# Nanobody changes against a tail assembly chaperone from unclassified Caudoviricetes

Target: MRKIVLGKTPKNFKRQVEVTLPDGEKTKIEISFIYRTRTELAKFFSDINAEIEDSVTGKQIESMADLTSVELDADVETLMQIMDGWNLSVDFNEANVRQFCDELPEASLDIVNNYFLGSRVLRTGN

Starting nanobody (both chains numbered sequentially): DVQLVESGGGLVQPGGSLRLSCAASGRTSSIYVTGWFRQAPGKAREFVVAIDWRGRINDAVSLEGRFTISRDNAKNTVYLQINSLRPEDTAVYYCASTDKFVRYLPFLEELYNYWGQGTLVTVSS

Folding the sequences together gives this model.
Amino acid sequence: MRKIVLGKTPKNFKRQVEVTLPDGEKTKIEISFIYRTRTELAKFFSDINAEIEDSVTGKQIESMADLTSVELDADVETLMQIMDGWNLSVDFNEANVRQFCDELPEASLDIVNNYFLGSRVLRTGN
Amino acid sequence: DVQLVESGGGLVQPGGSLRLSCAASGRTSSIYVTGWFRQAPGKAREFVVAIDWRGRINDAVSLEGRFTISRDNAKNTVYLQINSLRPEDTAVYYCASTDKFVRYLPFLEELYNYWGQGTLVTVSS
Repeated sequence: MRKIVLGKTPKNFKRQVEVTLPDGEKTKIEISFIYRTRTELAKFFSDINAEIEDSVTGKQIESMADLTSVELDADVETLMQIMDGWNLSVDFNEANVRQFCDELPEASLDIVNNYFLGSRVLRTGN
Repeated sequence: DVQLVESGGGLVQPGGSLRLSCAASGRTSSIYVTGWFRQAPGKAREFVVAIDWRGRINDAVSLEGRFTISRDNAKNTVYLQINSLRPEDTAVYYCASTDKFVRYLPFLEELYNYWGQGTLVTVSS
């Protein structure tokens, strides 16, 4: 039984995340997410949105390649800040995360959205 | 810059279906995401579903897939198909869009800077 100790937040937590594969089929990945308190999560989300907006400010996004580049870099940076592990057969590191985001862009988005939505749901359930 | 006009609201019976429309005019080429929100009487406005520039759809998990968004590029119009209507779906439905790049969390209202007037959907038993 885990005791409740204020002021010592856990490092991470595991969640089964449903992701969409390129053919539209769904599967689940076990993700080890970095824990953030409710207020830390709100600040992190605000910061990451501001960073993404700054990265596109002043750009003329006129092509699929322009938008793809912005989305890929954002996904890699975000996943590296919200995760510290997964149950895939390859190691969790930036190079493999970048390959994951490039090959499975919908799955990457599913993971990020789950982190923000699922974390709030789990926390409000207490 | 962008004007959004919802239509298609009305009175429906439980179990029925309804399709809402959101017609966009003005600088529509700058729209990255279009979303639907709703506000029931006395409640906070809540996210329903959104579609981004690539056609990626994000919907509220609590709505269990009963709400389907689609887009007609030729008409600059986004649709919300509401199936298996329930009394708790009674709300004013708002179309919203943004010209900001929104990759994550399209459910947050602060990301949207253009809003329609809303269209009332009433589900009566």

All structures here are computed, as is every judgment that a change strengthens, weakens or preserves binding.

## L105F

The L105F variant is predicted to keep roughly the starting affinity. In the binder's CDR3, Leu105 rests against target Phe45 and Phe116. Phenylalanine keeps both and reaches Val112 as the pose shifts, so this hydrophobic patch seems to accept a ring without rewarding it. The starting design remains the reference.

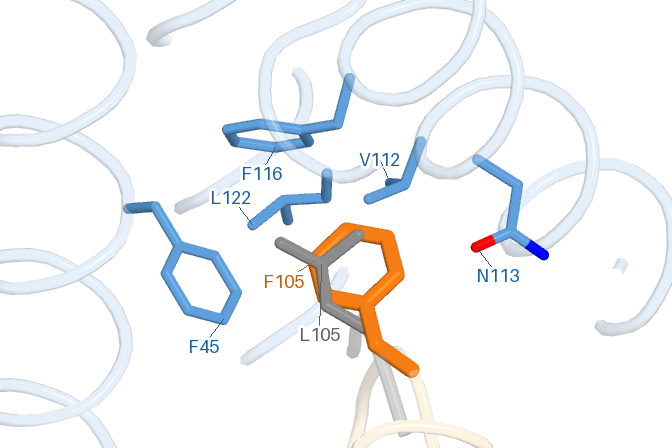
L105F near target Phe45, Val112 and Phe116, with the old side chain gray, the new one orange and target residues blue. In every panel, a dashed line is a polar contact in that particular model; only those that persist from model to model count as bonds in the text.

## R54V

The R54V candidate is modelled as a tighter binder and becomes the reference. In CDR2, Arg54 forms a salt bridge with target Glu71, whereas valine packs against target Leu67. Binder Arg56 picks up a bridge to Glu71, and binder Trp53 moves from target Met64 to Ile61, losing its hydrogen bond to Glu71. The gain plausibly comes from adding nonpolar contact while a neighbor supplies the charge.

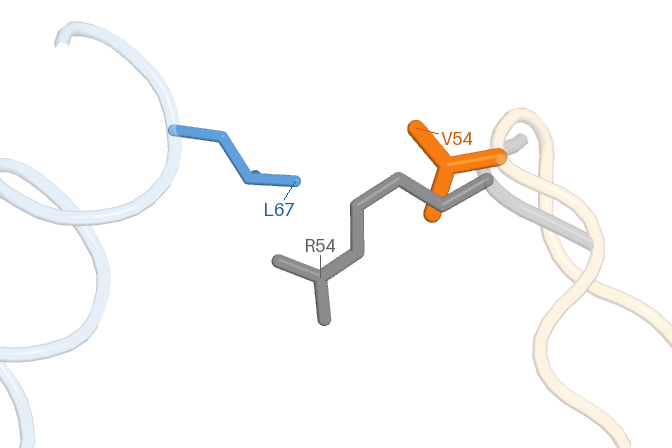
R54V beside target Leu67, with the old binder laid onto the new pose.

## Y104F and L108W

Per the model, Y104F with L108W probably lowers affinity. In CDR3, phenylalanine keeps Tyr104's packing against target Ile52, Thr78, Leu109 and Val112 but loses its hydrogen bonds to Asp75, Thr78 and the nearby backbone. Trp108 touches target Phe45, as leucine does, and the pose shifts. The missing hydroxyl is a likely cause, though neither change is isolated.

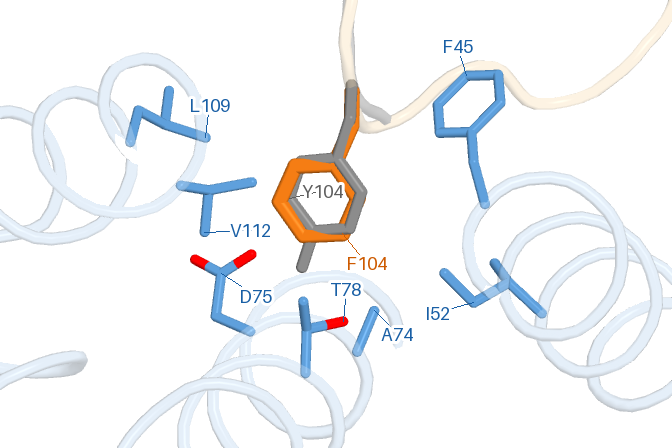
Y104F among target Ile52, Asp75, Thr78, Leu109 and Val112.

## W53F and F101Y

With W53F and F101Y, binding is expected to increase, and both enter the reference. The smaller CDR2 ring at 53 keeps target Leu67 and releases Ile61. In CDR3, Tyr101 retains target Ile52 and Val56, gives up Leu67 and Val70, and hydrogen bonds to Glu71. A hydroxyl plausibly suits this acidic edge, but the pose also shifts and the credit cannot be divided.

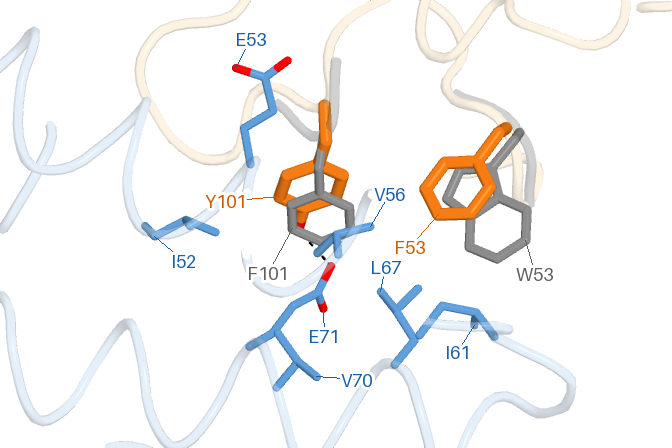
F101Y and W53F with target Ile52, Val56, Leu67 and Glu71.

## N58H and D99S

Following N58H and D99S, predicted binding is essentially unaltered. Neither CDR2 position 58 nor CDR3 position 99 touches the target steadily, before or after, which fits the neutral result. The reference stands.

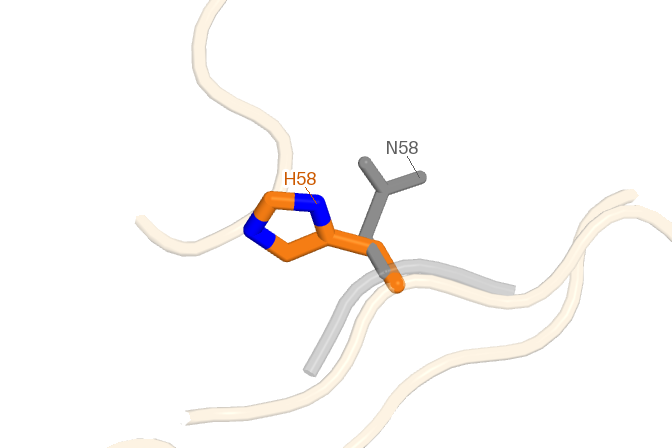
N58H, with no target residue close enough to be drawn.

## R103K

The R103K variant loses a great deal of predicted affinity. In CDR3, Arg103 bridges target Glu71 and Asp75 while lying against Ile52 and Leu109. Lysine keeps the Asp75 bridge but merely packs against Glu71 and loses the hydrophobic contacts. Charge alone appears insufficient, probably because arginine's broad guanidinium group can span both acids.

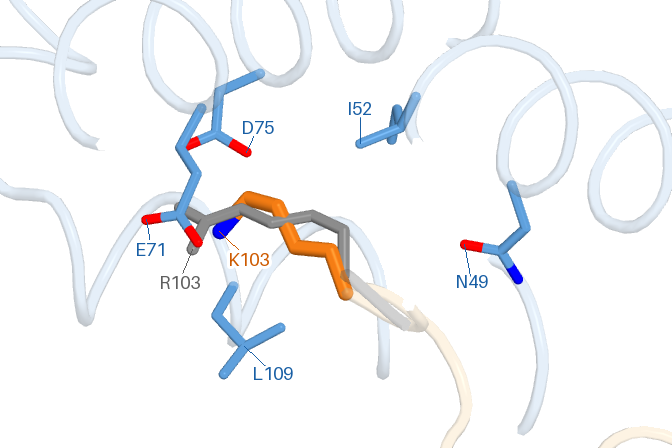
R103K with target Ile52, Glu71, Asp75 and Leu109.

## Y104S and L108F

The candidate carrying Y104S and L108F is modelled as a far looser binder. No reliable pose emerges, so its contacts are unknown. Serine keeps a hydroxyl but lacks the ring with which binder Tyr104 fills the space among target Ile48, Ile52, Leu109 and Val112. That loss is a likely cause, although replacing binder Leu108, beside target Phe45 and Leu122, may contribute.

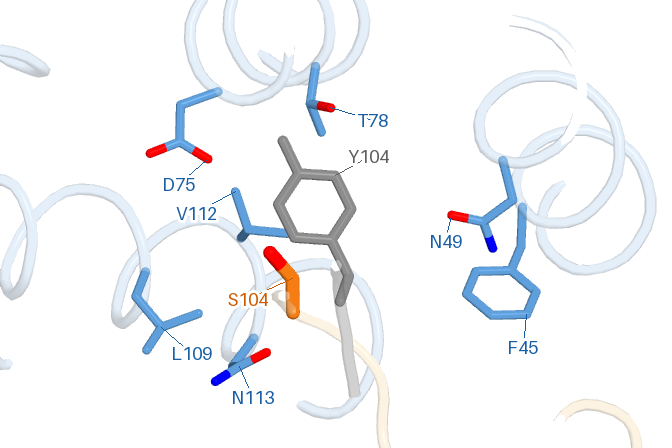
Y104S near target Asp75, Thr78, Leu109 and Val112.

## Y101L

The model suggests that Y101L lowers affinity. Binder Leu101 still touches target Ile52 and makes a backbone hydrogen bond to Glu53, but it loses tyrosine's contact with Val56 and its hydrogen bond to Glu71. Hydrophobicity alone seems a poor substitute for a long ring with a polar tip.

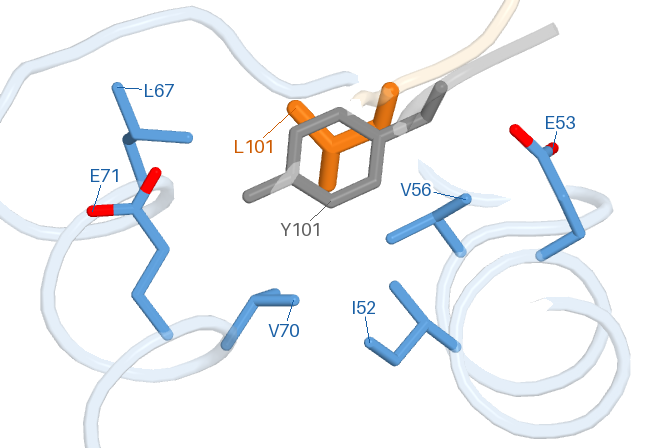
Y101L with target Ile52, Glu53, Val56 and Glu71.

## Y32S and R56K

Once Y32S and R56K are introduced, binding is expected to fall sharply. In CDR1, Tyr32 only grazes target Val56 and Thr57, and serine makes no lasting contact. In CDR2, Lys56 brushes target Leu109 and lacks arginine's salt bridge to Glu71. The bridge is the more obvious loss, but Tyr32 could also support the binder's loops.

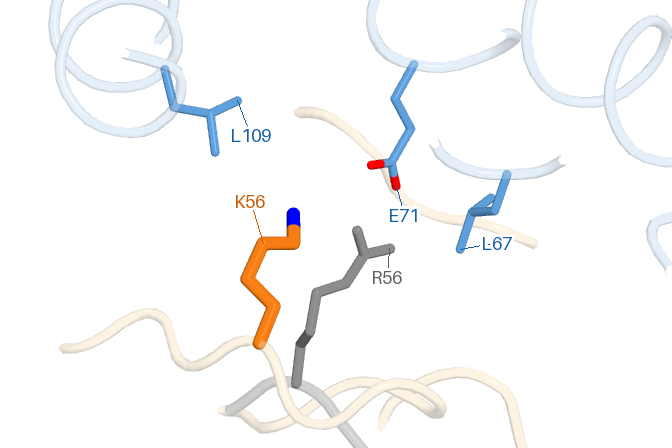
R56K near target Leu67, Glu71 and Leu109.

## R56K, K100Y, Y101S and E110R

After R56K, K100Y, Y101S and E110R, predicted binding is greatly reduced. The model cannot place this candidate with confidence. In the reference, binder Arg56 and Tyr101 both bond to target Glu71, Lys100 lies against target Glu53, and Glu110 skims target Leu122. Disturbing several partners of these target acids may explain the drop, but no single change can be blamed.

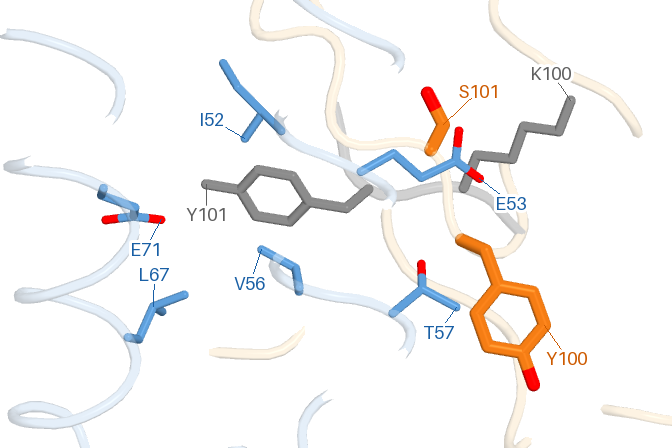
Y101S and K100Y near target Glu53, Val56 and Glu71, with the variant laid onto the earlier design's pose.

## R103L

The R103L variant suffers a large loss of predicted affinity. Binder Leu103 packs against target Ile52 and Glu71 but loses Leu109 and cannot form salt bridges with Glu71 or Asp75. Together with the lysine result, this suggests that the site needs both arginine's charge and its shape.

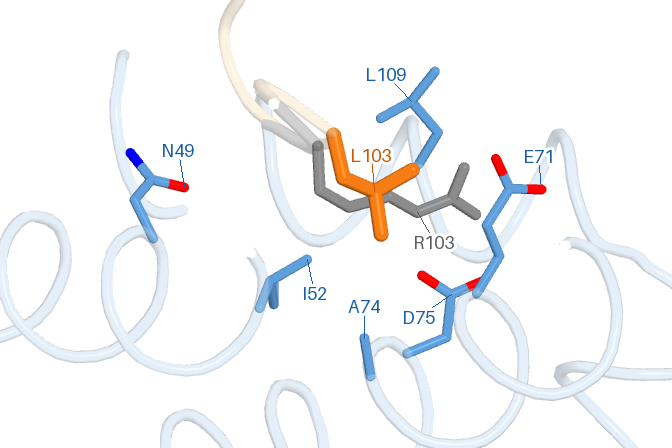
R103L with target Ile52, Glu71, Asp75 and Leu109.

## V33L, D99S, P106L and E110V

Combining V33L, D99S, P106L and E110V gives a tighter predicted binder, which becomes the reference. None of the new side chains, Leu33 in CDR1 or the others in CDR3, contacts the target steadily, and Glu110's faint touch on target Leu122 disappears. Binder Leu105 gains a backbone hydrogen bond to target Asn113. Replacing the neighboring proline might let the loop settle differently, but the contacts do not show which change matters.

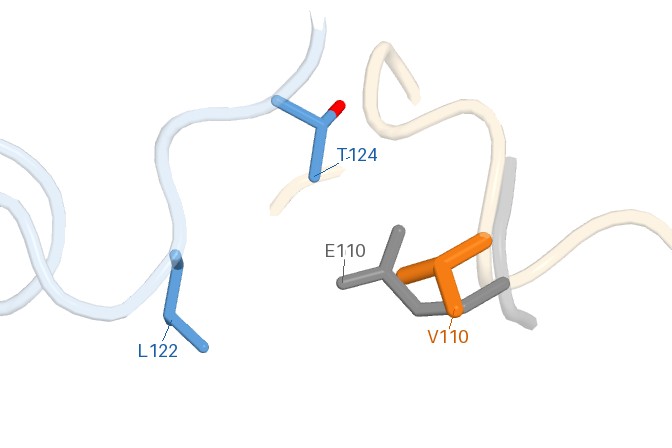
E110V near target Leu122 and Thr124.

## Y101A and L108K

According to the model, Y101A with L108K probably weakens binding. Binder Ala101 touches target Val56 and bonds to Glu53 through its backbone, but loses Ile52 and Glu71. Binder Lys108 exchanges leucine's packing on target Leu122 for a hydrogen bond to that residue's backbone, and the pose shifts. The new polar contacts apparently fail to repay what the ring and the leucine provide.

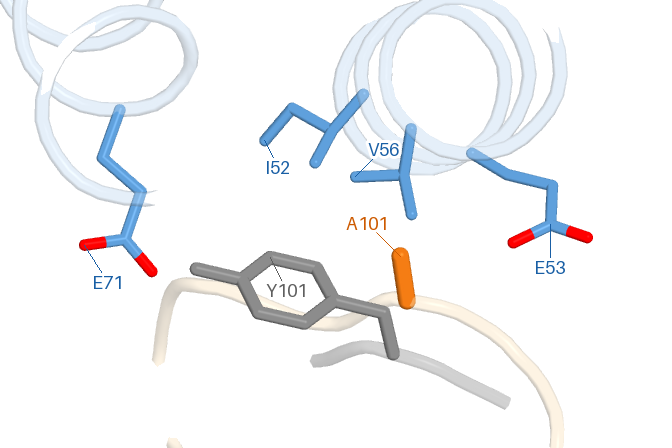
Y101A with target Ile52, Glu53, Val56 and Glu71.

## N58H

With N58H alone, binding is expected to stay about level with the reference. Neither asparagine nor histidine at this CDR2 position holds a target contact, in agreement with the earlier paired candidate. Asn58 stays.

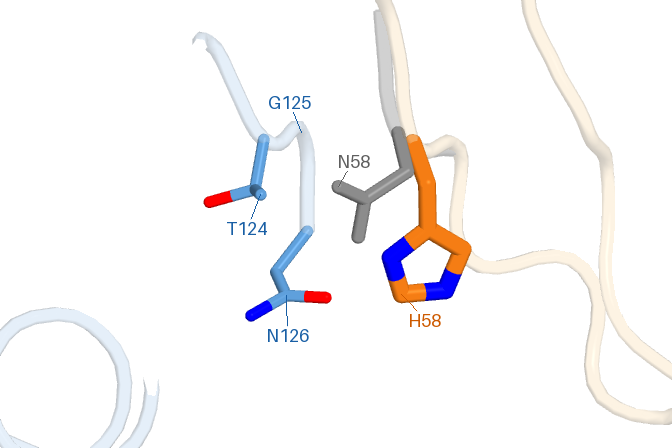
N58H near target Thr124, Gly125 and Asn126.

## Y104V and L105Y

Following Y104V and L105Y, modelled binding is much reduced. No dependable pose is found. Valine has neither the reach of binder Tyr104 nor a hydroxyl for target Asp75 and Thr78. Tyrosine at 105 adds bulk and polarity where leucine nestles among target Phe45, Phe116, Leu117 and Leu122. Either could hurt, though the earlier tolerance of Phe105 points more toward position 104.

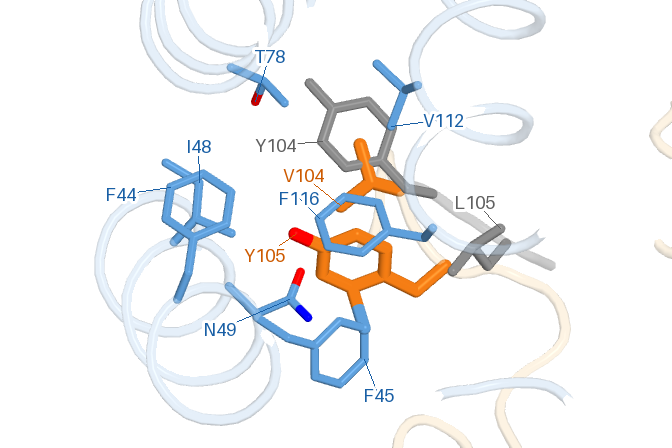
Y104V and L105Y near target Phe45, Thr78, Val112 and Phe116.

## L33V, V54R, Y101F and L106P

The variant with L33V, V54R, Y101F and L106P, all returns to starting residues, loses much of its predicted affinity. As the pose shifts, binder Arg54 bonds to target Thr68 and Glu71, while binder Arg56 loses its Glu71 bridge. Binder Phe101 regains target Leu67 but cannot hydrogen bond to Glu71. Positions 33 and 106 stay out of contact. The rearrangement around Glu71 may be costly, though indirect effects on the loops remain possible.

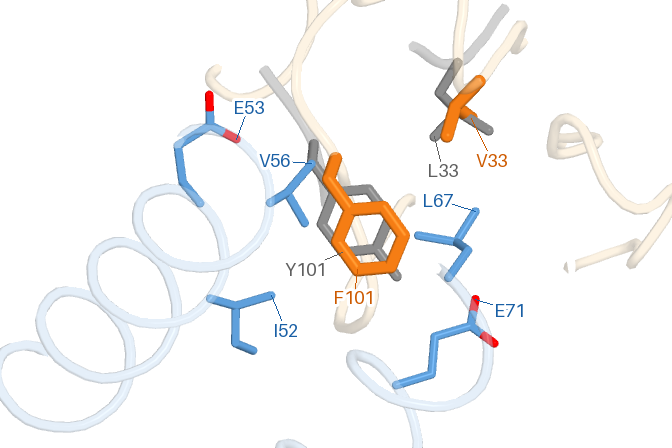
Y101F and L33V, with target Ile52, Val56, Leu67 and Glu71.

## F53Y and Y104D

The candidate with F53Y and Y104D is predicted to bind far more loosely than the reference. Its placement is too uncertain to read contacts from. Aspartate removes the binder's ring at 104 and would bring negative charge close to target Asp75, a plausible repulsion. The effect of adding a hydroxyl to binder Phe53, beside target Leu67, cannot be separated out.

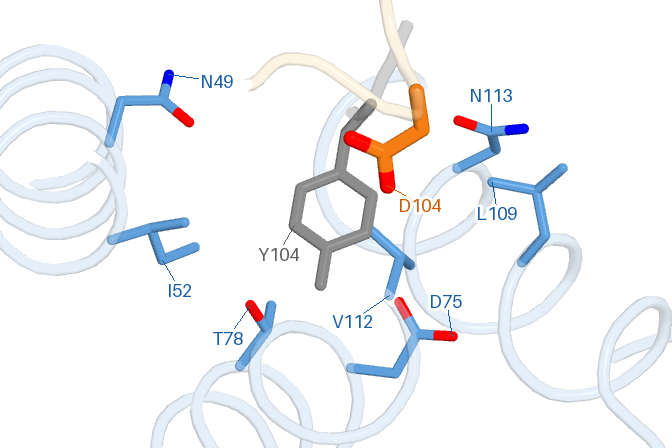
Y104D near target Ile52, Asp75, Thr78 and Leu109.

## V54R

Per the model, V54R alone probably lowers affinity, so Val54 stays. Binder Arg54 packs against target Met64 and Leu67, as valine does, and forms no salt bridge. The contacts do not explain the loss, but an unpaired charge on a nonpolar patch may be unfavorable. The result agrees with the earlier gain from R54V.

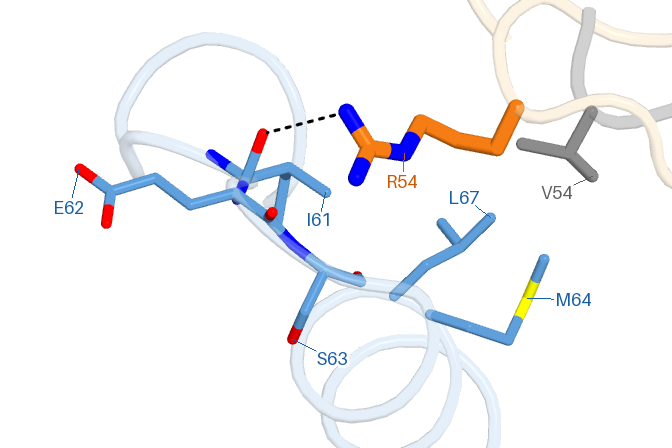
V54R beside target Met64 and Leu67.

## The best design and what the target wants

The best design carries V33L, W53F, R54V, D99S, F101Y, P106L and E110V. It is predicted to bind far better than the starting nanobody, with a confidently modelled interface.

Final sequence: DVQLVESGGGLVQPGGSLRLSCAASGRTSSIYLTGWFRQAPGKAREFVVAIDFVGRINDAVSLEGRFTISRDNAKNTVYLQINSLRPEDTAVYYCASTSKYVRYLLFLEVLYNYWGQGTLVTVSS

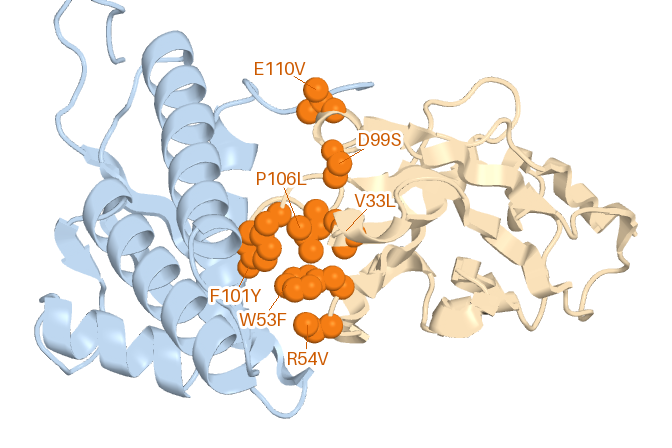
The whole final complex, with the target pale blue, the binder pale orange and side chains that differ from the start as orange spheres.

The predictions favor a binder that covers the target's hydrophobic helical surface while pairing with its acids, Glu71 and Asp75. CDR3 carries most of the interface. Position 103 favors arginine, which bridges both acids. Position 104 favors tyrosine, with its ring among target Ile52, Leu109 and Val112 and its hydroxyl at Asp75 and Thr78, although it is only ever changed alongside another residue. Tyrosine also suits 101, where it reaches target Val56 and Glu71. Binder Leu105, Phe107 and Leu108 cover the patch formed by target Phe45, Phe116, Leu117 and Leu122, and phenylalanine is tolerated at 105.

In CDR2, the predictions favor valine at 54 against target Met64 and Leu67, alongside Phe53 and an Arg56 that bridges to Glu71. Position 58 accepts asparagine or histidine, and the changes at 33, 99, 106 and 110 are supported only as a group.

The models argue against lysine or leucine at 103, arginine at 54, small or aliphatic residues at 101, and small or acidic ones at 104.